# A nanobody against a DUF1971 domain-containing protein

The target is a DUF1971 domain-containing protein from Pseudomonadota.

Target sequence, possibly a single domain: MTAPYKSTPQFTENSLPDALRNAHNTKEGVWGLLVVEEGTVRLVFHDPARTIHVRPDQPAVIPPQAIHHVEIDGPMRMHVEFYQSEPSPPVA

Starting nanobody, numbered sequentially along the chain: EVQLVESGGGLVQPGGSLRLSCAASGFDFDDYFMSWVRQAPGKGLEWVATIFGDDILIDYVDSVKGRFTISRDNAKKSLYLQMNSLRAEDTAVYYCAKDLTRDNPSYYRGQGTLVTVSS

Backbone model:
């Protein structure tokens, strides 16, 4: 698994920026990986509409330009990693 | 401690341009989402634009798309807003914000810089 070229700091339910809670997307060619360290969050894609419950050990891939947002579902810790190619997270 | 100091505001005619700056200190500027928000006279705060990384995520409120450009210079710890084709409705105090979050008053912003767009 290649290393990300940029990462956010770790966020909690009290510190998740509005930028990630509102509809947004990465630029062309930039993949996101939503990594949950504790708790869960909901990753909501807008077109087509789809919701993923992201848990520890199950990081979620965000394709370039995909419109999405994050919803908080109780106490959590998460961060986002950015890659220049599709990441292959180590999940079962 | 976090400090944000906005500058570059002033009086400008409609159709004119201004460039706002925000000098940041007291945190690892490169690692955080940075935003511009504004408050028109007698109104609440309105989000204007956000940037992460050099250009990983850039987004604007619809009313300024195509007219405003957010940018940052991580070496100078500075955030910028280039405002073109200014309109009367852009009149506001503009604030630079670190970690803008809903429902959490702990985000940081500066004291603001006034932009007045008037004939």

Every structure and outcome described here is a model's prediction, and none comes from an experiment.

## CDR2 and CDR3, near target K27 and D18

The first variant of the nanobody is D55L+L100W. In CDR2, D55 lies against target K27 and forms a salt bridge with it, while L100 in CDR3 shares a main-chain hydrogen bond with target D18. The pair scores far below the starting sequence, which remains the working design. The variant cannot be placed reliably on the target. The lost charge pair or the bulk of tryptophan could each be responsible.

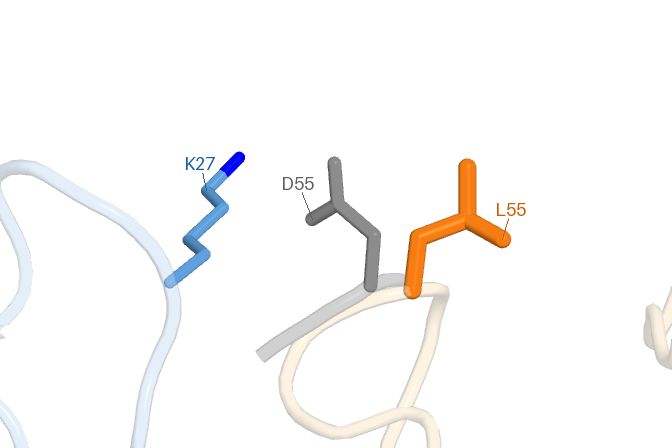
D55L beside target K27, with the variant laid onto the earlier design's pose, the old side chain in gray, the new one in orange and the target in blue. Here and below, any dashes link polar atoms that lie close in one sampled model; the description keeps to bonds found in a majority of the models.

R102Y replaces a CDR3 arginine that holds target D18 through a salt bridge, packing and a backbone hydrogen bond, and also touches the like-charged target R21. Computed binding is essentially unchanged, so arginine stays. Tyrosine keeps the backbone bond and the packing with D18. Losing the salt bridge may be offset by relief from repulsion with R21.

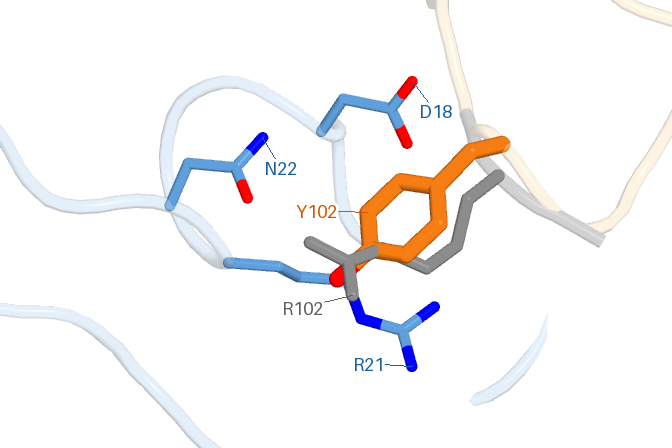
R102Y with target D18, R21 and N22.

D30S+F52L+R102I involves all three loops. D30 in CDR1 makes a backbone hydrogen bond to target K6, F52 in CDR2 rests against target K6, T8 and F82, and R102 pairs with target D18. Predicted affinity is much lower, and the variant is dropped. There is no dependable pose to inspect. Leucine may fail to fill the space of the aromatic ring, but its effect cannot be separated from the others.

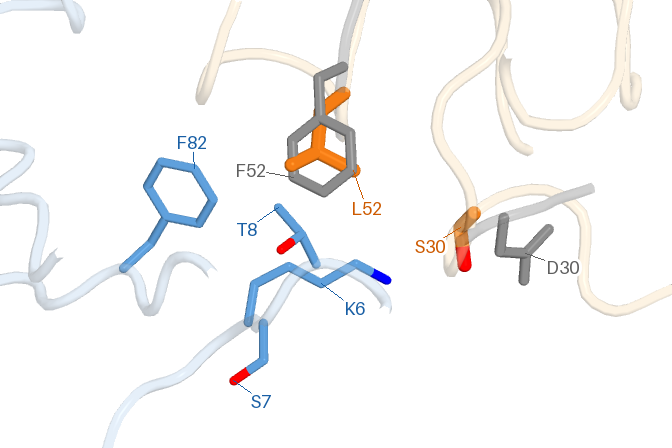
F52L and D30S with target K6, S7, T8 and F82.

Next comes I56Y+L100H+R102D. The CDR2 residue I56 contacts target Y5, K6 and F82 and bonds main chain to main chain with K27, while the nanobody's L100 and R102 both engage target D18. This variant comes out far behind in the prediction and is set aside. Its placement is uncertain, so I can only suggest that tyrosine crowds the isoleucine site or that the new aspartate repels D18.

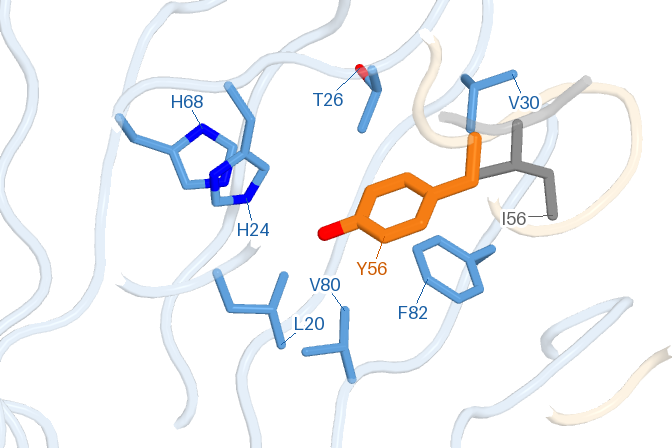
I56Y among target L20, H24, T26, V30, H68, V80 and F82.

## The patch around target F82 and the flanks of CDR3

D30S+L57I alters the residue whose backbone bonds to target K6, along with a CDR2 leucine that touches target H24. Computed binding goes up, and this becomes the working design. S30 preserves the backbone bond, and I57 reaches target T26 and F82 as well as H24. Elsewhere, the nanobody's T101 gains a hydrogen bond to the backbone of target L16. Isoleucine branches closer to the main chain and plausibly fits this patch better, although the serine may contribute too.

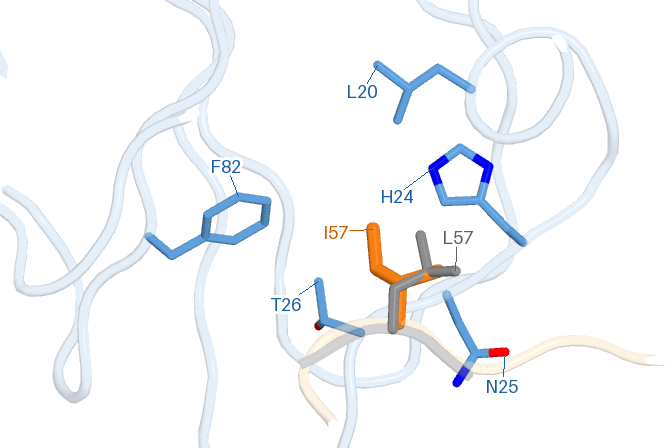
L57I with target L20, H24, N25, T26 and F82.

I56M+R102E exchanges the isoleucine lying on target Y5, K6 and F82, and the arginine that here contacts target D18, R21 and N22. By the score it is greatly inferior, and neither substitution is kept. Methionine retains the isoleucine's contacts and adds target V30. Glutamate keeps only the backbone bond to D18, and a salt bridge between the nanobody's D103 and target R21 disappears. An acid beside D18 is a likely cost, though methionine may carry its own.

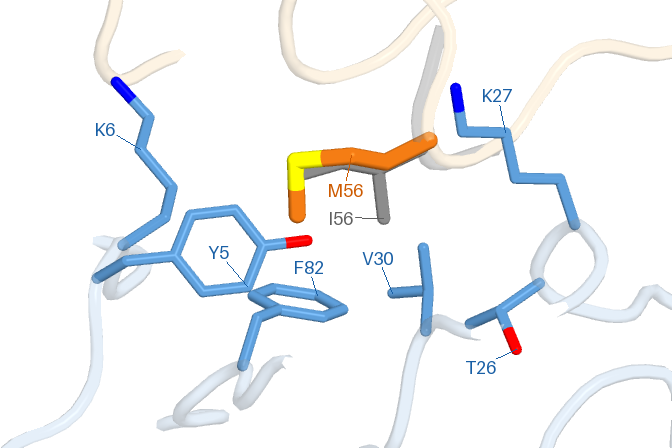
I56M with target Y5, K6, T26, K27, V30 and F82.

P105K changes a CDR3 proline that has no persistent contact with the target. The variant scores level with the working design, and proline is retained. Lysine finds no lasting partner either, and the bond from the nanobody's T101 to target L16 is lost at no evident cost. Position 105 seems to lie outside the binding surface.

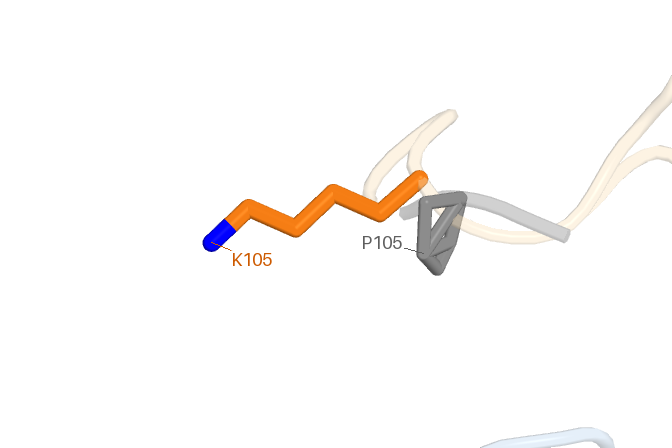
P105K, with no target residue near enough to draw.

D55E+I56M alters neighbors in CDR2: the aspartate paired with target K27 and the isoleucine against target Y5, K6 and F82. Computed binding goes down sharply, so both original residues stay. Glutamate only grazes K27 and makes no salt bridge, while methionine keeps those packing partners and the nanobody's D54 gains a backbone bond to K27. The charge at 55 is conserved, which suggests that side-chain length matters there. However, I56M has now appeared in two large losses, and its flexibility could also be to blame.

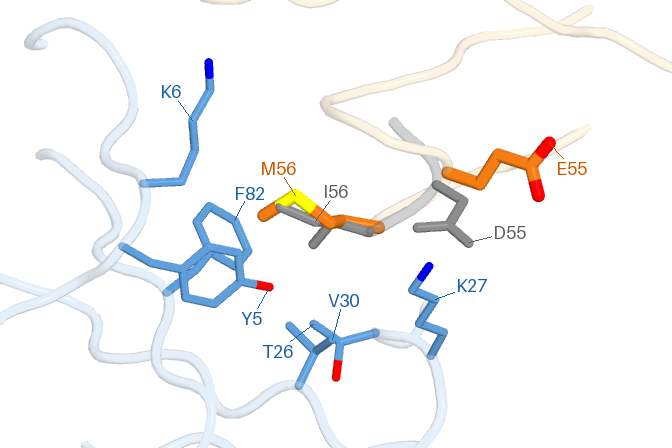
I56M and D55E with target Y5, K6, T26, K27, V30 and F82.

L100V shortens a CDR3 residue that meets target D18 through a hydrogen bond between their backbones. Predicted affinity hardly moves, and the working design keeps leucine. Valine makes the same bond, as one would expect of a contact that does not use the side chain.

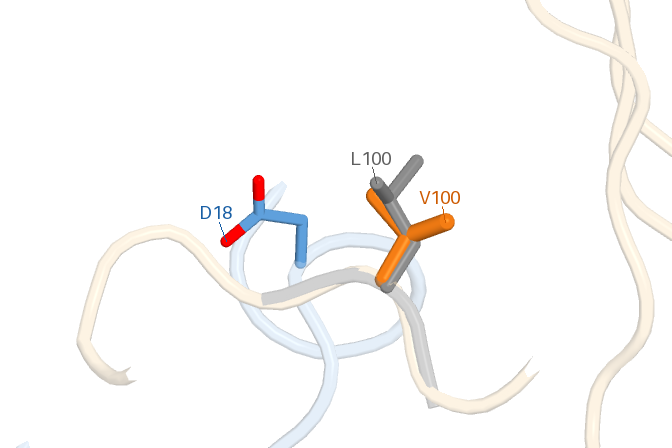
L100V beside target D18.

## CDR1, CDR3 and the target's K6 to R21 stretch

Y32H substitutes the CDR1 tyrosine that leans on target P9. It scores above the working design and is carried forward. Histidine rests on the same proline, preserving a common pairing of an aromatic ring with a proline ring. The gain belongs to this substitution alone, but the contacts do not explain it.

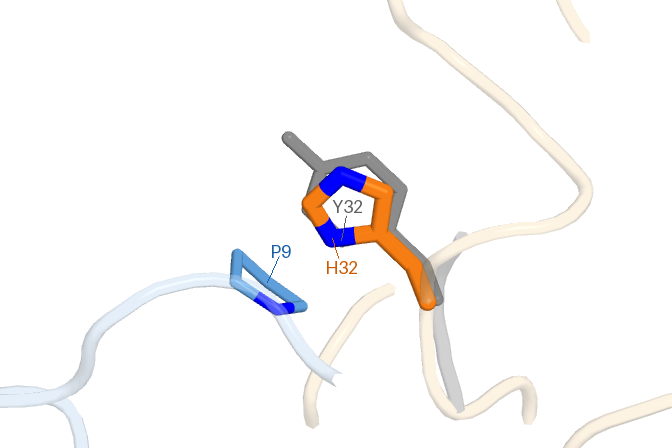
Y32H against target P9.

P105K returns, now with H32 in place, and the proline again has no regular partner on the target. The prediction is another tie, and the substitution is not adopted. Lysine stays unengaged, while the nanobody loses both the T101 bond to target L16 and the D103 salt bridge to target R21. Neither interaction appears essential.

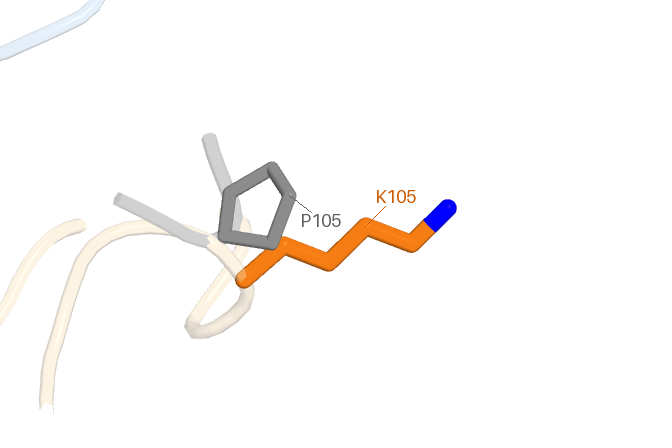
P105K in the H32 background, with no target residue close enough to show.

S30W+T101K puts larger side chains at two hydrogen-bonding positions, S30 by target K6 and T101 by the backbone of target L16. Computed binding stays about where it was, as does the working design. Tryptophan keeps the backbone bond and adds packing against K6. Lysine lies along target N14, S15 and L16, but brings its positive charge near R21. Meanwhile, the nanobody's F33, I56 and R102 lose packing with target P17, T26 and D18, respectively, so gains and losses may cancel.

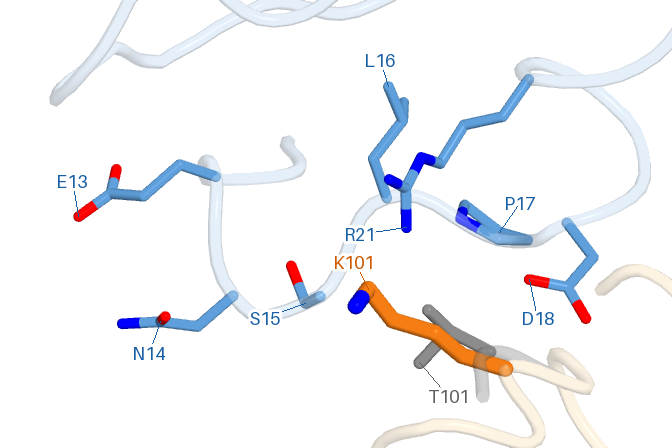
T101K with target E13 through D18 and R21.

## The aromatic cluster and the target's N14 to L20 segment

T50F+F52W enlarges two CDR2 residues. T50 just brushes target A19, whereas F52 is seated against target K6, T8 and F82. The variant falls far behind in the prediction and is discarded. No trustworthy arrangement of the complex emerges. The added ring bulk may be more than this part of the interface can hold, though either substitution could be the cause.

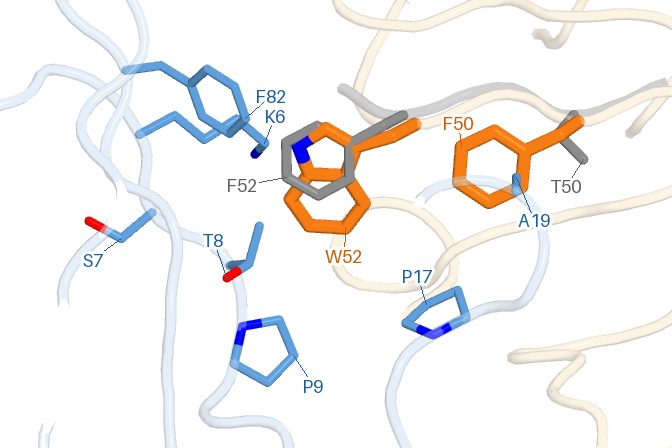
F52W and T50F with target K6 through P9, P17, A19 and F82.

L100V+R102S+D103A reworks CDR3. L100 and R102 both make backbone bonds to target D18, R102 adds packing and a salt bridge there, and D103 pairs with target R21. Predicted affinity is higher, and all three substitutions enter the working design. Both backbone bonds survive, serine makes a further hydrogen bond to D18, and alanine settles against target N14. Since L100V was neutral alone, the gain probably comes from position 102, position 103 or both. Exposed salt bridges often contribute little once the loss of water and side-chain freedom is paid for, and small neutral residues may fit here at less cost.

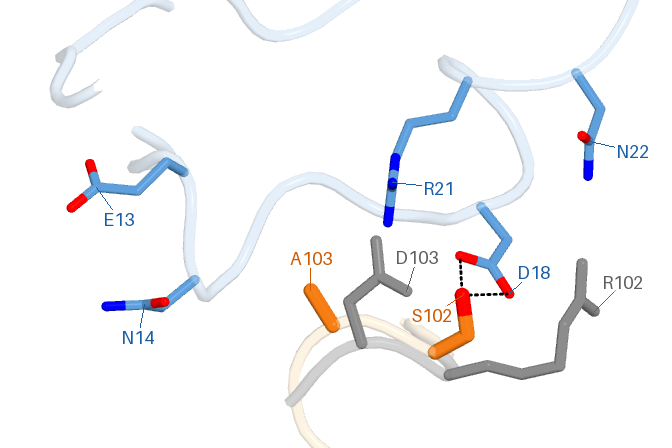
R102S and D103A with target E13, N14, D18, R21 and N22.

G53M adds a side chain to a CDR2 glycine in marginal contact with target K6. It scores far below the working design, so glycine stays. The prediction gives no reliable binding mode. There may be no room for methionine, or the loop may need backbone angles that glycine adopts most easily.

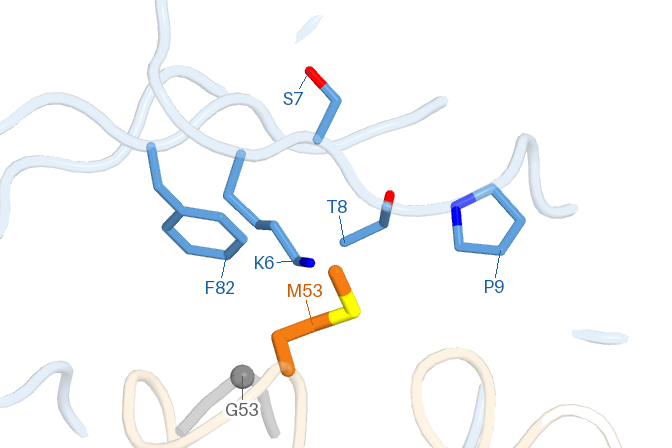
G53M with target K6, S7, T8, P9 and F82.

F52Q changes only the phenylalanine that lies against target K6, T8 and F82. Computed binding drops steeply, and the substitution is rejected. Of those partners, glutamine keeps just F82. The nanobody also loses the D31 salt bridge to target K6, the packing of D55 against target K27 and that of A103 against target N14, although its D54 gains a backbone bond to K27. A flexible polar amide seems a poor replacement for a flat hydrophobic ring, which may help seat the surrounding loops.

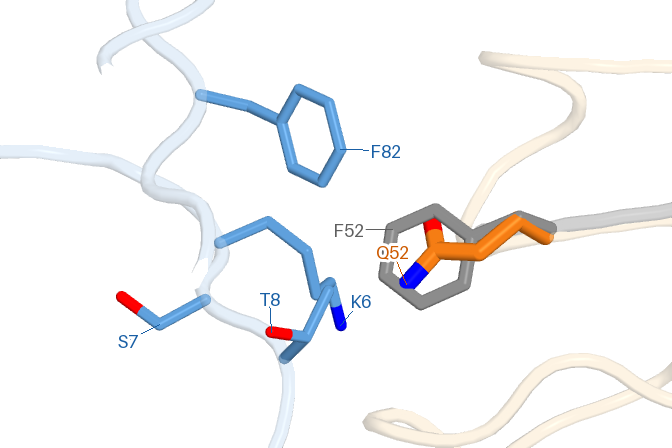
F52Q with target K6, S7, T8 and F82.

I57F+V100L replaces the isoleucine touching target H24, T26 and F82, and restores leucine at the backbone contact with target D18. The result is inferior by the score and is not retained. Phenylalanine contacts target A19 and H24 but leaves T26 and F82, and the nanobody's neighboring I56 trades target T26 for V30. Leucine keeps the backbone bond and was interchangeable with valine earlier, so the redirected packing at 57 is the likelier cause.

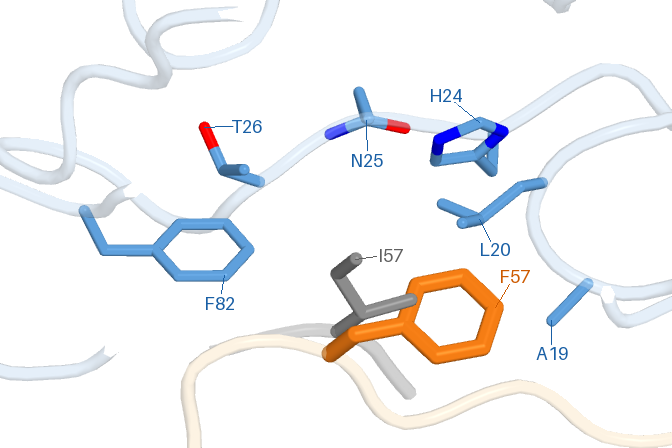
I57F with target A19, L20, H24, N25, T26 and F82.

F33P+S102G replaces a CDR1 ring that spans target F11, P17, A19 and L20, together with the serine bonded to target D18. Predicted affinity is far lower, and the working design stands. Proline reaches only P17, glycine keeps only the backbone bond, and the nanobody's I57 loses target T26 and F82. I suspect that uncovering the hydrophobic patch matters most, but the missing hydroxyl and altered loop flexibility could share the cost.

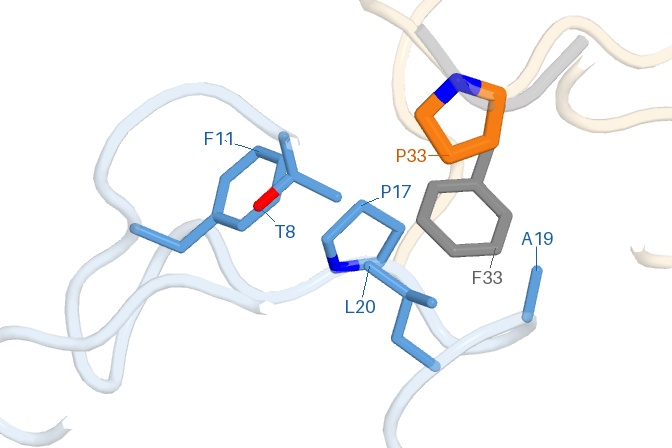
F33P with target T8, F11, P17, A19 and L20.

In F52V+I56F+A103E, the outgoing residues are F52 on target K6, T8 and F82, I56 on target Y5, K6, T26 and F82, and A103 on target N14. The combination comes out far behind in the prediction and is not kept. Without a credible pose, its new contacts are unknown. Shrinking one side chain and enlarging another may spoil the fit around target F82, and the glutamate's role cannot be isolated.

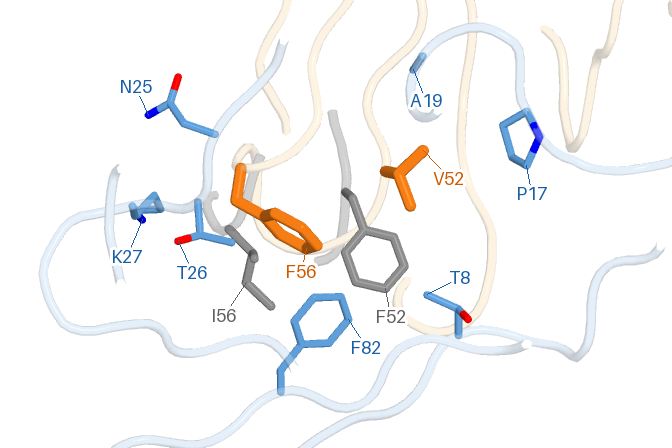
I56F and F52V with target T8, P17, A19, N25, T26, K27 and F82.

## The whole interface

The best design carries D30S+Y32H+L57I+L100V+R102S+D103A. It scores far above the starting nanobody, and its interface is predicted with confidence.

Final sequence: EVQLVESGGGLVQPGGSLRLSCAASGFDFSDHFMSWVRQAPGKGLEWVATIFGDDIIIDYVDSVKGRFTISRDNAKKSLYLQMNSLRAEDTAVYYCAKDVTSANPSYYRGQGTLVTVSS

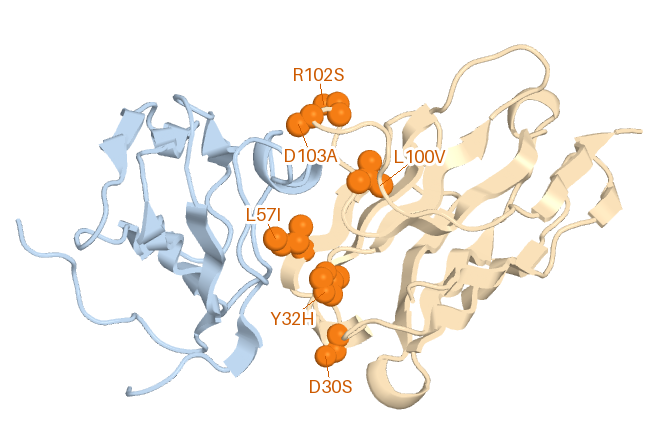
The final complex, with the target in pale blue, the nanobody in pale orange and the side chains that differ from the start as orange spheres.

The predictions favor a binder with closely fitted hydrophobic side chains on two patches of the target. The nanobody's F33 covers target F11, P17, A19 and L20, while its F52, I56 and I57 gather around target F82. Single substitutions support phenylalanine at 52 and glycine at 53. The case for phenylalanine at 33 and isoleucine at 56 and 57 rests on combined substitutions and is less certain.

Around that core, the favored nanobody residues are mostly compact. S30 and D31 engage target K6, H32 lies on target P9, and the short acid D55 pairs with target K27. CDR3 holds target D18 largely through its backbone, with valine or leucine at 100, and does best with serine at 102 and alanine at 103, even at the price of salt bridges. Positions 30, 101 and 105 tolerate the larger residues tried, with no predicted gain.

The predictions argue against adding bulk within CDR2, giving up the phenylalanine at 33 or 52, and probably placing an acid at 102 beside target D18. They favor preserving the shape of the hydrophobic core and making modest adjustments in and around it.